The target was a bacterial polymerase nucleotidyl transferase domain-containing protein.

Target sequence: MSKQLDKSTVLNYLKAHTKEFQERYSVEKIGLFGSYAKDTATPDSDIDIFVKMKPSLFDMVAIKEQIEHDLNKKVDIIREHKNIKPLFLQMIQKDVIYVW

Starting minibinder sequence: NPEIEENVAELEKIAKEAKSNLELMIMIFNYFEEVAAKSPEPEKLRVTLELKRGGKSRIVRLSLREMGSLALAKDDRFYKGLEIKPLKISQ

Here is the predicted structure of the unmutated complex.
């Protein structure tokens, strides 16, 4: 019997991995946004992750793949940066739930 | 698939022309935008990249939004020490 992945499971996963992400990948902030954060996700929904971290594409991809593997879901990982389009940033900040 | 063969060839040209990882990522993103503009389902498209650093290798599939968040930052520090090879754009 399978269970739809929900907001609390994703948040608990991120909380459980906070120290690992901080120490291994220099993550400064990580949060959940989008349909999972709004509790409107369907089985086809990707997990939307917003992250502030030391600039390393290889490490960002490692985080993405680790979450995808552990939760068996596609992940969109969006990095906070100075050139982010203001309306997009506003949308993220309206819904984002930071784990730490 | 002729569409996939076309974008593989274009990505190979981009990889040869780019003079830095930052330029490469910007050029990949610009081409991905062109491909997405012609797609009936652009949200399902991913670019497949091979990333190598210090003997470690990863194959990653990135959405247009993810590619935009990387390329538009214009931050070459993200790509330090990497070899980046774009492979294809597909669902």
């Amino acid at each position: 019997m399978s269970k739809q992945l929900d907001k609390s499971t994703v948040l608990n996963y991120l909380k459980a991995h906070t120290k690992e992400f901080q120490e291994r990948y220099s993550v400064e902030k990580i949060g959940l946004f989008g349909s999972y954060a709004k509790d409107t996700a369907t089985p086809d929904s990707d997990i939307d992750i917003f992250v502030k971290m030391k600039p390393s594409l290889f490490d960002m991809v490692a985080i993405k793949e680790q979450i995808e593997h552990d939760l068996n879901k596609k992940v969109d990982i969006i990095r906070e940066h100075k050139n982010i389009k203001p309306l997009f940033l506003q949308m993220i900040q309206k819904d984002v739930i930071y784990v730490w | 698939n002729p569409e996939i063969e076309e974008n593989v060839a274009e990505l190979e040209k981009i990889a040869k022309e780019a003079k830095s990882n930052l330029e490469l990522m910007i050029m990949i993103f610009n081409y991905f935008e062109e491909v997405a503009a012609k797609s009936p389902e652009p949200e399902k498209l991913r670019v497949t990249l091979e990333l190598k650093r210090g003997g470690k290798s990863r194959i990653v599939r990135l959405s247009l939004r993810e590619m935009g968040s990387l390329a538009l930052a214009k931050d070459d520090r993200f790509y330090k020490g990497l070899e980046i090879k774009p492979l294809k754009i597909s669902q």

All structures and outcomes described here came from computational prediction, and none was measured in an assay.

## Variant 1: K74R

The swap K74R, in a binder loop, left the modelled interface about as good as before. Lysine only grazed the target's N83, and arginine did the same, so one positive side chain replaced another at the margin of the site. The starting design remained the template, meaning the best design so far, on which the next variant was built.

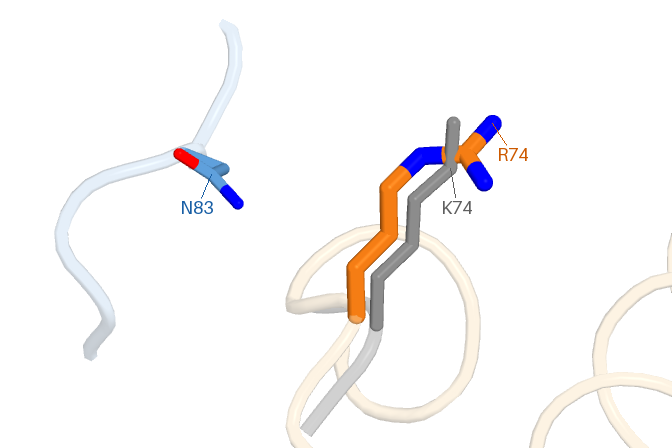
The K74R swap near target N83, with the old side chain in gray, the new one in orange and the target residue in blue. Dashes in these pictures mark polar contacts in a single prediction; the text follows the consensus of the predictions, so the two can differ.

## Variant 2: V60Y

V60Y, on the binder's second strand, was strongly disfavored by the calculation. Valine had rested against V61 and K64 of a target helix, whereas tyrosine kept only V61. Nearby, binder L51 lost target V61, and binder R58 lost target A62. The aromatic ring was probably too large for a space that suited valine, and disturbed the neighboring packing. The swap was discarded.

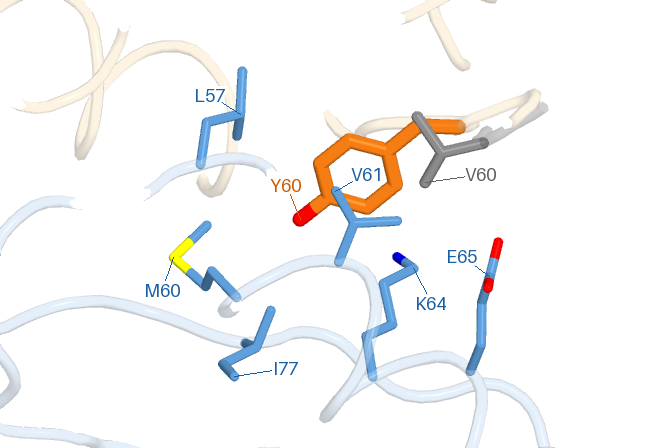
The V60Y swap among target L57, M60, V61, K64, E65 and I77.

## Variant 3: L72S

With L72S, in the binder's third helix, the modelled interface improved. Both residues made a backbone hydrogen bond to target N83, and the salt bridge between binder D75 and target R79 disappeared, so the contacts did not explain the gain. Possibly a small polar residue suited a position where leucine had found no target surface to cover. This variant became the template.

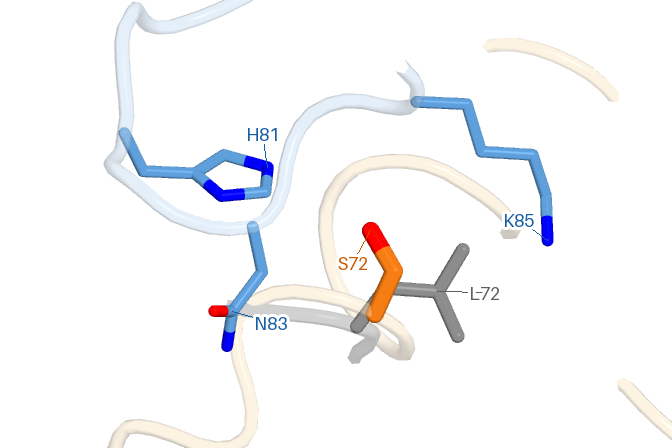
The L72S swap beside target H81, N83 and K85.

## Variant 4: K56M

The calculation was indifferent to K56M, on the binder's second strand. In the template, lysine made only glancing contact with target F58, while methionine settled against the ring. A flexible nonpolar chain is a natural partner for phenylalanine, but the closer contact brought no evident benefit, and lysine was kept.

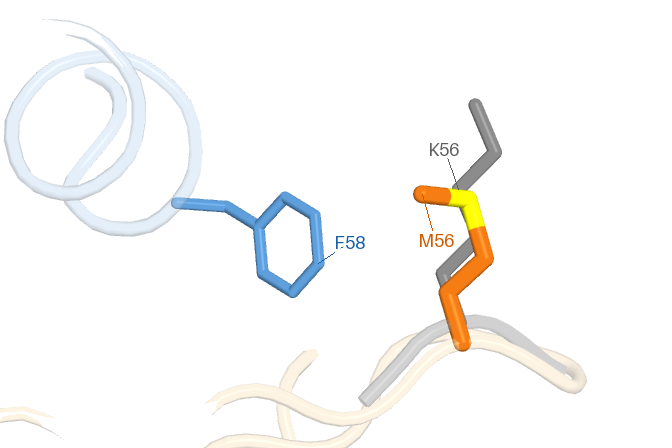
The K56M swap next to target F58.

## Variant 5: K56F

An aromatic residue at the same position, K56F, left predicted binding essentially unchanged. Like lysine, phenylalanine merely brushed target F58. Aromatic rings need a suitable distance and angle to interact well, which this strand position apparently did not provide. The template stayed as it was.

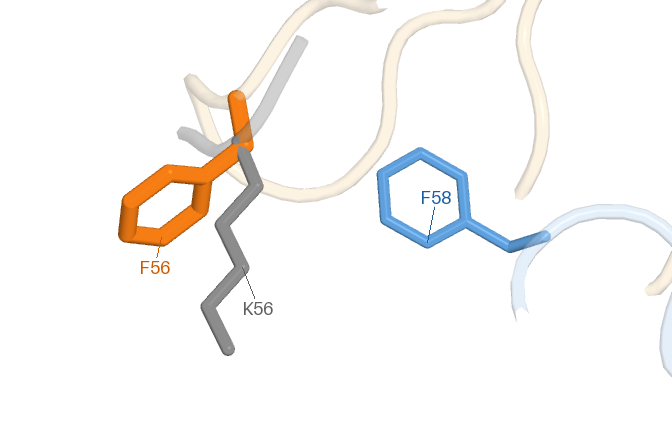
The K56F swap with target F58.

## Variant 6: R58I

R58I, further along the second strand, was neither favored nor disfavored by the calculation. Arginine had lain against target F58 and A62 and formed a salt bridge with E65. Isoleucine gave up the charge pair and contacted target F58 and V61. Either the new nonpolar packing offset the loss or the salt bridge had contributed little. Arginine was retained.

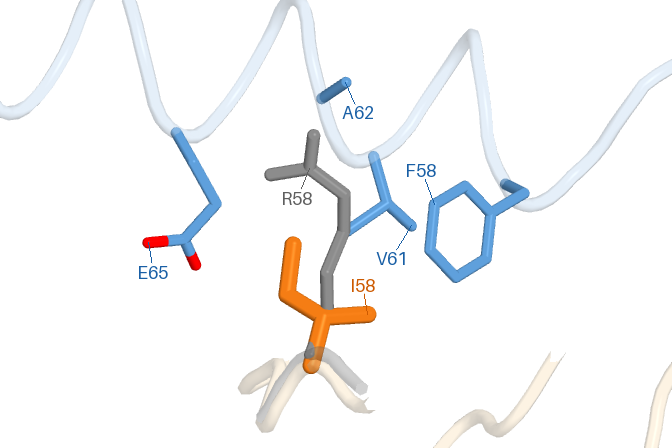
The R58I swap facing target F58, V61, A62 and E65.

## Variant 7: S69A

Removing a hydroxyl from the third helix through S69A made no appreciable difference to predicted binding. Alanine preserved both the packing against target I78 and the backbone hydrogen bond to target H81, suggesting that the hydroxyl was dispensable. Binder E66 lost its packing against target I77 without apparent cost. The swap was not carried forward.

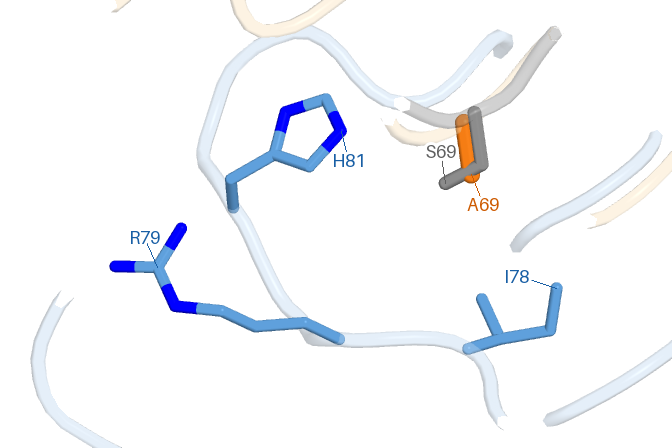
The S69A swap near target I78, R79 and H81.

## Variant 8: E66D

The modelled interface deteriorated sharply with E66D, also in the third helix. Glutamate had fitted against target K64, D76 and I77, forming a salt bridge with K64 and a hydrogen bond to the backbone of I77, despite the nearby negative charge of D76.

The variant could not be placed reliably on the target, so its contacts were unknown. Aspartate carries the same charge on a chain shorter by one methylene group, and it probably could not reach the lysine and the backbone together. The template kept glutamate.

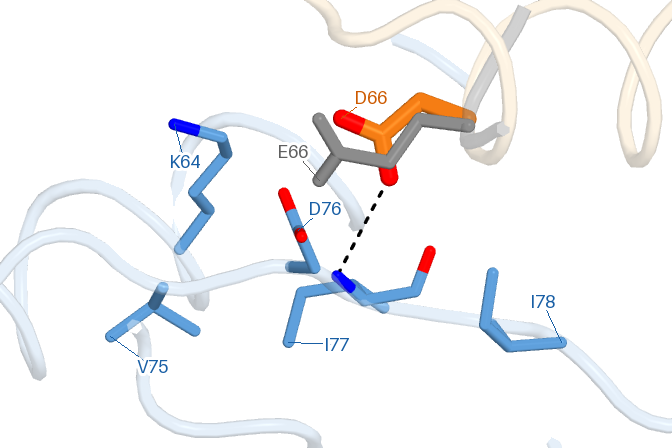
The E66D swap with target K64, V75, D76, I77 and I78.

## Variant 9: E33Q

E33Q, in the binder's second helix, had no notable effect on predicted binding. Neither glutamate nor its neutral amide counterpart made a consistent contact with the target, so this charge seemed to play little part in recognition. The template was unchanged.

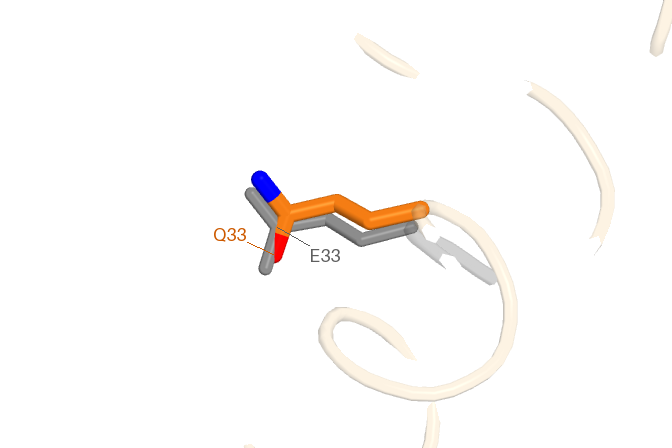
The E33Q swap, with no target residue close enough to be drawn.

## Variant 10: M25L

M25L, in the same helix, was predicted to diminish binding. Methionine had just reached target L57, whereas leucine had no stable contact with the target. Binder E66 also lost its packing against target I77, although S69A had shown that this could be tolerated. These small changes did not fully explain the result. Branched leucine may have fitted less well behind the binder's contact residues, and methionine was kept.

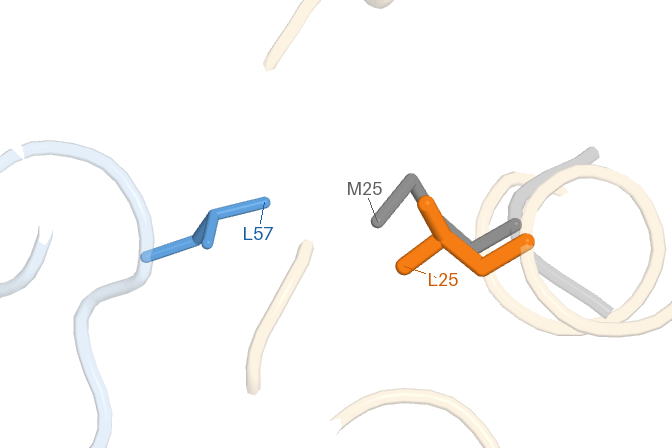
The M25L swap near target L57.

## Variant 11: L82K

The calculation disfavored L82K, in the loop following the binder's third helix. Leucine had covered target L57 and F58, adjacent hydrophobic residues on a helix, but lysine held only F58. Its aliphatic stem could provide some packing, yet its charged tip was probably a poor match for this nonpolar patch. Leucine stayed in the template.

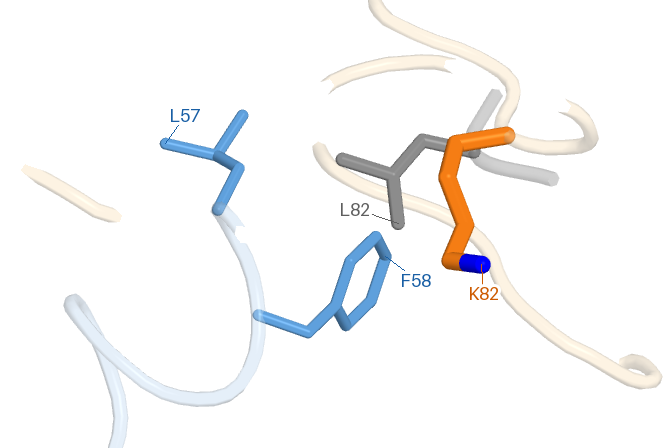
The L82K swap beside target L57 and F58.

## Variant 12: L51E

When L51E was introduced on the binder's first strand, the modelled interface deteriorated. Leucine had nestled against target L57, F58 and V61, of which glutamate retained only F58. A carboxylate is costly to remove from water, and these side chains offered no polar partner in return. Together with L82K, the result suggested that this patch preferred leucine to a charge of either sign. The swap was dropped.

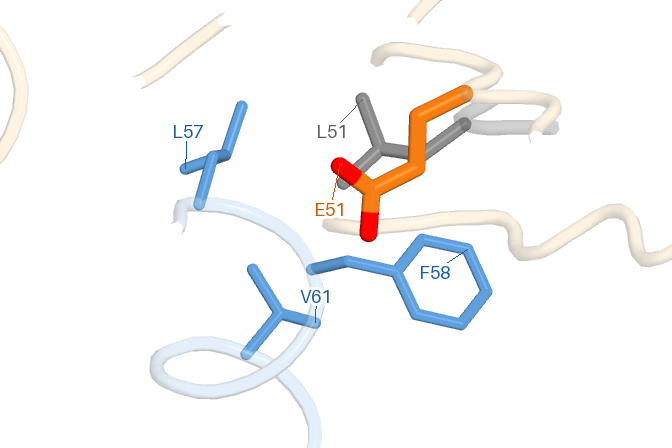
The L51E swap facing target L57, F58 and V61.

## Variant 13: K56I

K56I, on the second strand, came out level with the template in the calculation. Isoleucine made fuller contact with target F58 than lysine had, much as methionine did. Since none of the hydrophobic replacements at binder position 56 helped, extra packing there seemed to matter little, perhaps because other binder residues already covered the ring. Lysine again remained.

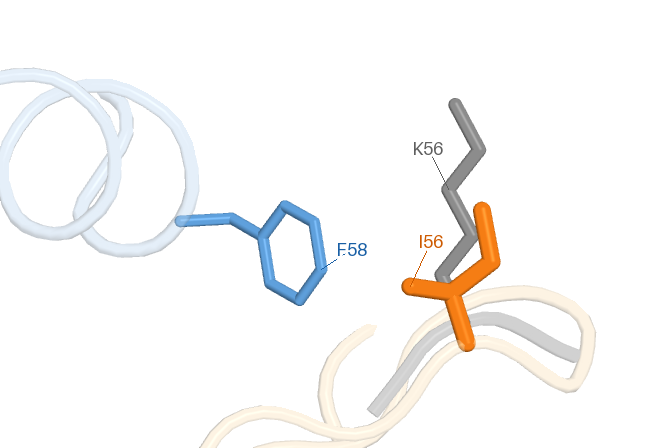
The K56I swap alongside target F58.

## Variant 14: F78L

F78L, in the loop after the third helix, was predicted to boost binding. Phenylalanine had spread across target P55, S56, L57, M60 and R79. Leucine packed only against P55 and S56, while preserving the hydrogen bond between its own backbone and that of target L57.

Contacts were thus lost, including the packing of binder E66 against target I77, and they gave no direct explanation for the gain. One possibility was that the smaller side chain let the loop sit with less strain. This variant, carrying both L72S and F78L, became the template.

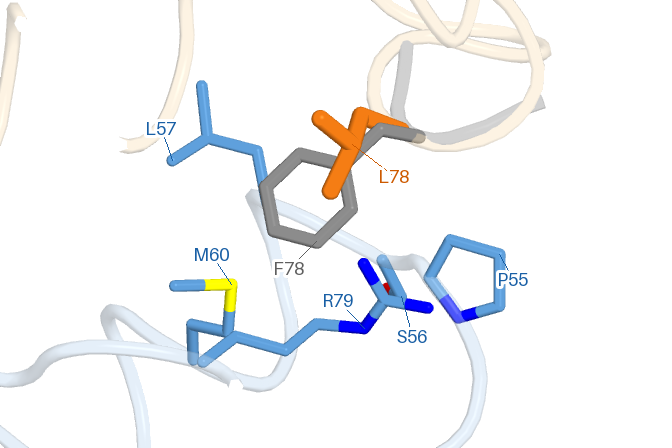
The F78L swap among target P55, S56, L57, M60 and R79.

## Variant 15: S72E

Predicted binding held steady with S72E, in the third helix. Serine had offered only a backbone hydrogen bond to target N83. Glutamate kept it, lay along target H81, N83, I84 and K85, and added a hydrogen bond to the K85 backbone. Binder D75 also regained its salt bridge with target R79. The cost of ordering and partly dehydrating a flexible charged chain may have cancelled these additions, and serine was retained.

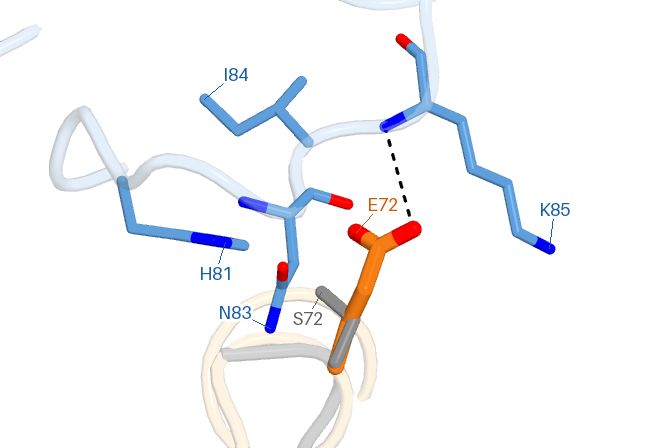
The S72E swap beside target H81, N83, I84 and K85.

## Variant 16: R61E

The charge reversal R61E, on the second strand, neither improved nor impaired the modelled interface. Arginine had placed a positive charge near target K74, and glutamate removed that pairing without forming a salt bridge. The backbone hydrogen bond to target K64 persisted. Any repulsion had probably been weak, as is common between flexible surface charges, and the swap was not adopted.

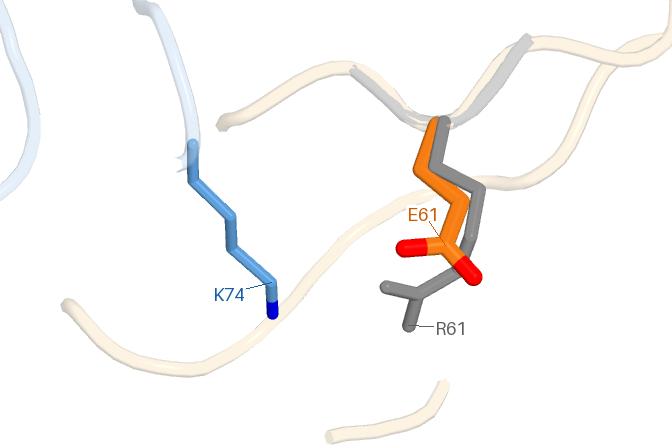
The R61E swap near target K74.

## Variant 17: R58Y

With R58Y, on the same strand, the calculation showed no real preference. Tyrosine exchanged arginine's salt bridge to target E65 for broader packing across target F58, V61, A62 and E65. As with isoleucine, packing may have stood in for the charge pair. Binder position 58 thus accepted a ring that nearby position 60 had not, although the template kept arginine.

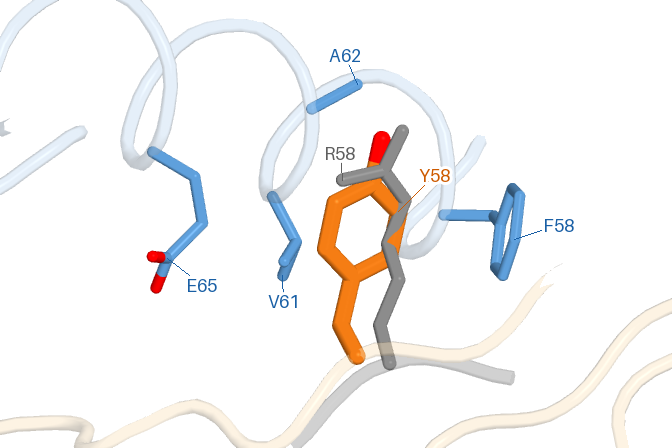
The R58Y swap with target F58, V61, A62 and E65.

## Variant 18: A73I

A73I, at the end of the third helix, was disfavored by the calculation. Alanine had touched target H81 and made a backbone hydrogen bond to target N83. Isoleucine kept the packing but lost that bond, and binder S69 lost its backbone bond to target H81. The bulkier, branched residue probably nudged the helix away from the target loop. New packing between binder L78 and target L57 did not compensate, and alanine stayed.

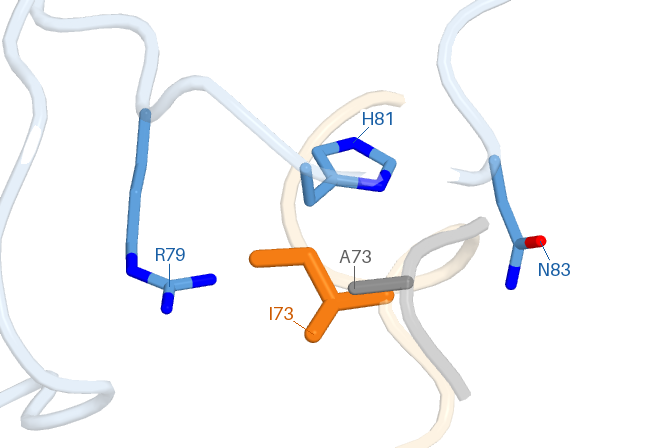
The A73I swap near target R79, H81 and N83.

## Variant 19: L70M

L70M, within the third helix, was predicted to bind about as well as the template. Leucine and methionine both rested against target L57 and M60, suggesting that a nonpolar chain of similar size sufficed, whether branched or straight. Leucine was kept.

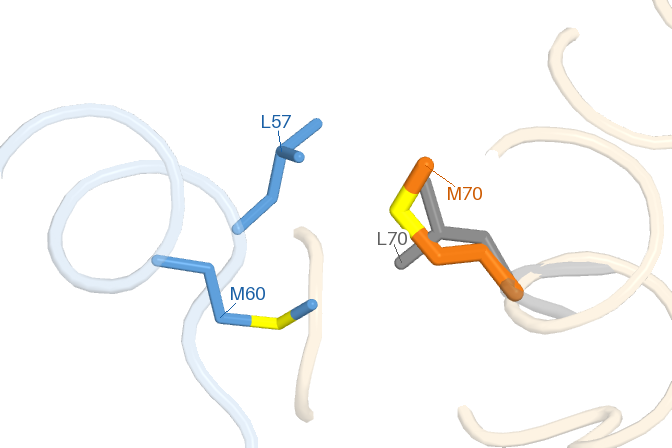
The L70M swap facing target L57 and M60.

## The final design and the target's preferences

The best design overall was variant 14, which combined L72S and F78L. The calculation favored it by a large margin over the starting design, and its interface was predicted with confidence.

Final sequence: NPEIEENVAELEKIAKEAKSNLELMIMIFNYFEEVAAKSPEPEKLRVTLELKRGGKSRIVRLSLREMGSLASAKDDRLYKGLEIKPLKISQ

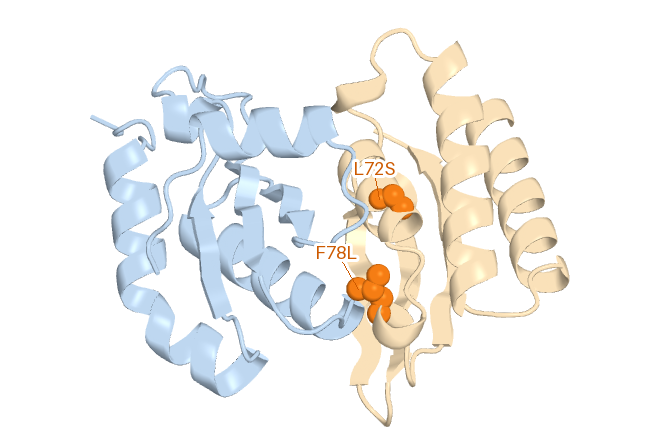
The final complex, with the target in pale blue, the binder in pale orange and the side chains that differ from the start as orange spheres.

The predictions favored a binder that covered the target's helical patch of L57, F58, M60 and V61 with nonpolar side chains of moderate size. On the binder, this meant leucine at positions 51 and 82, leucine or methionine at 70, and valine rather than tyrosine at 60. Leucine was preferred to phenylalanine at 78, beside target P55 and S56, and methionine to leucine at binder position 25.

On the polar side of the site, the predictions depended heavily on binder E66, whose length apparently let it join target K64 to the backbone of I77. Binder R65 paired with target D48 and D76, but was never varied. Along the target's H81 and N83 loop, the modelled backbone hydrogen bonds went with small binder residues: serine or alanine at 69, and alanine at 73. At 72, serine was favored over leucine, and glutamate did about as well as serine.

Binder positions 33, 56, 58, 61 and 74 tolerated the swaps tried, and added contacts alone did not ensure stronger predicted binding. The changes to avoid, according to the predictions, were charges in place of the leucines at 51 and 82, a larger residue at 73 and, above all, a bulky ring at 60 or a shortened acid at 66.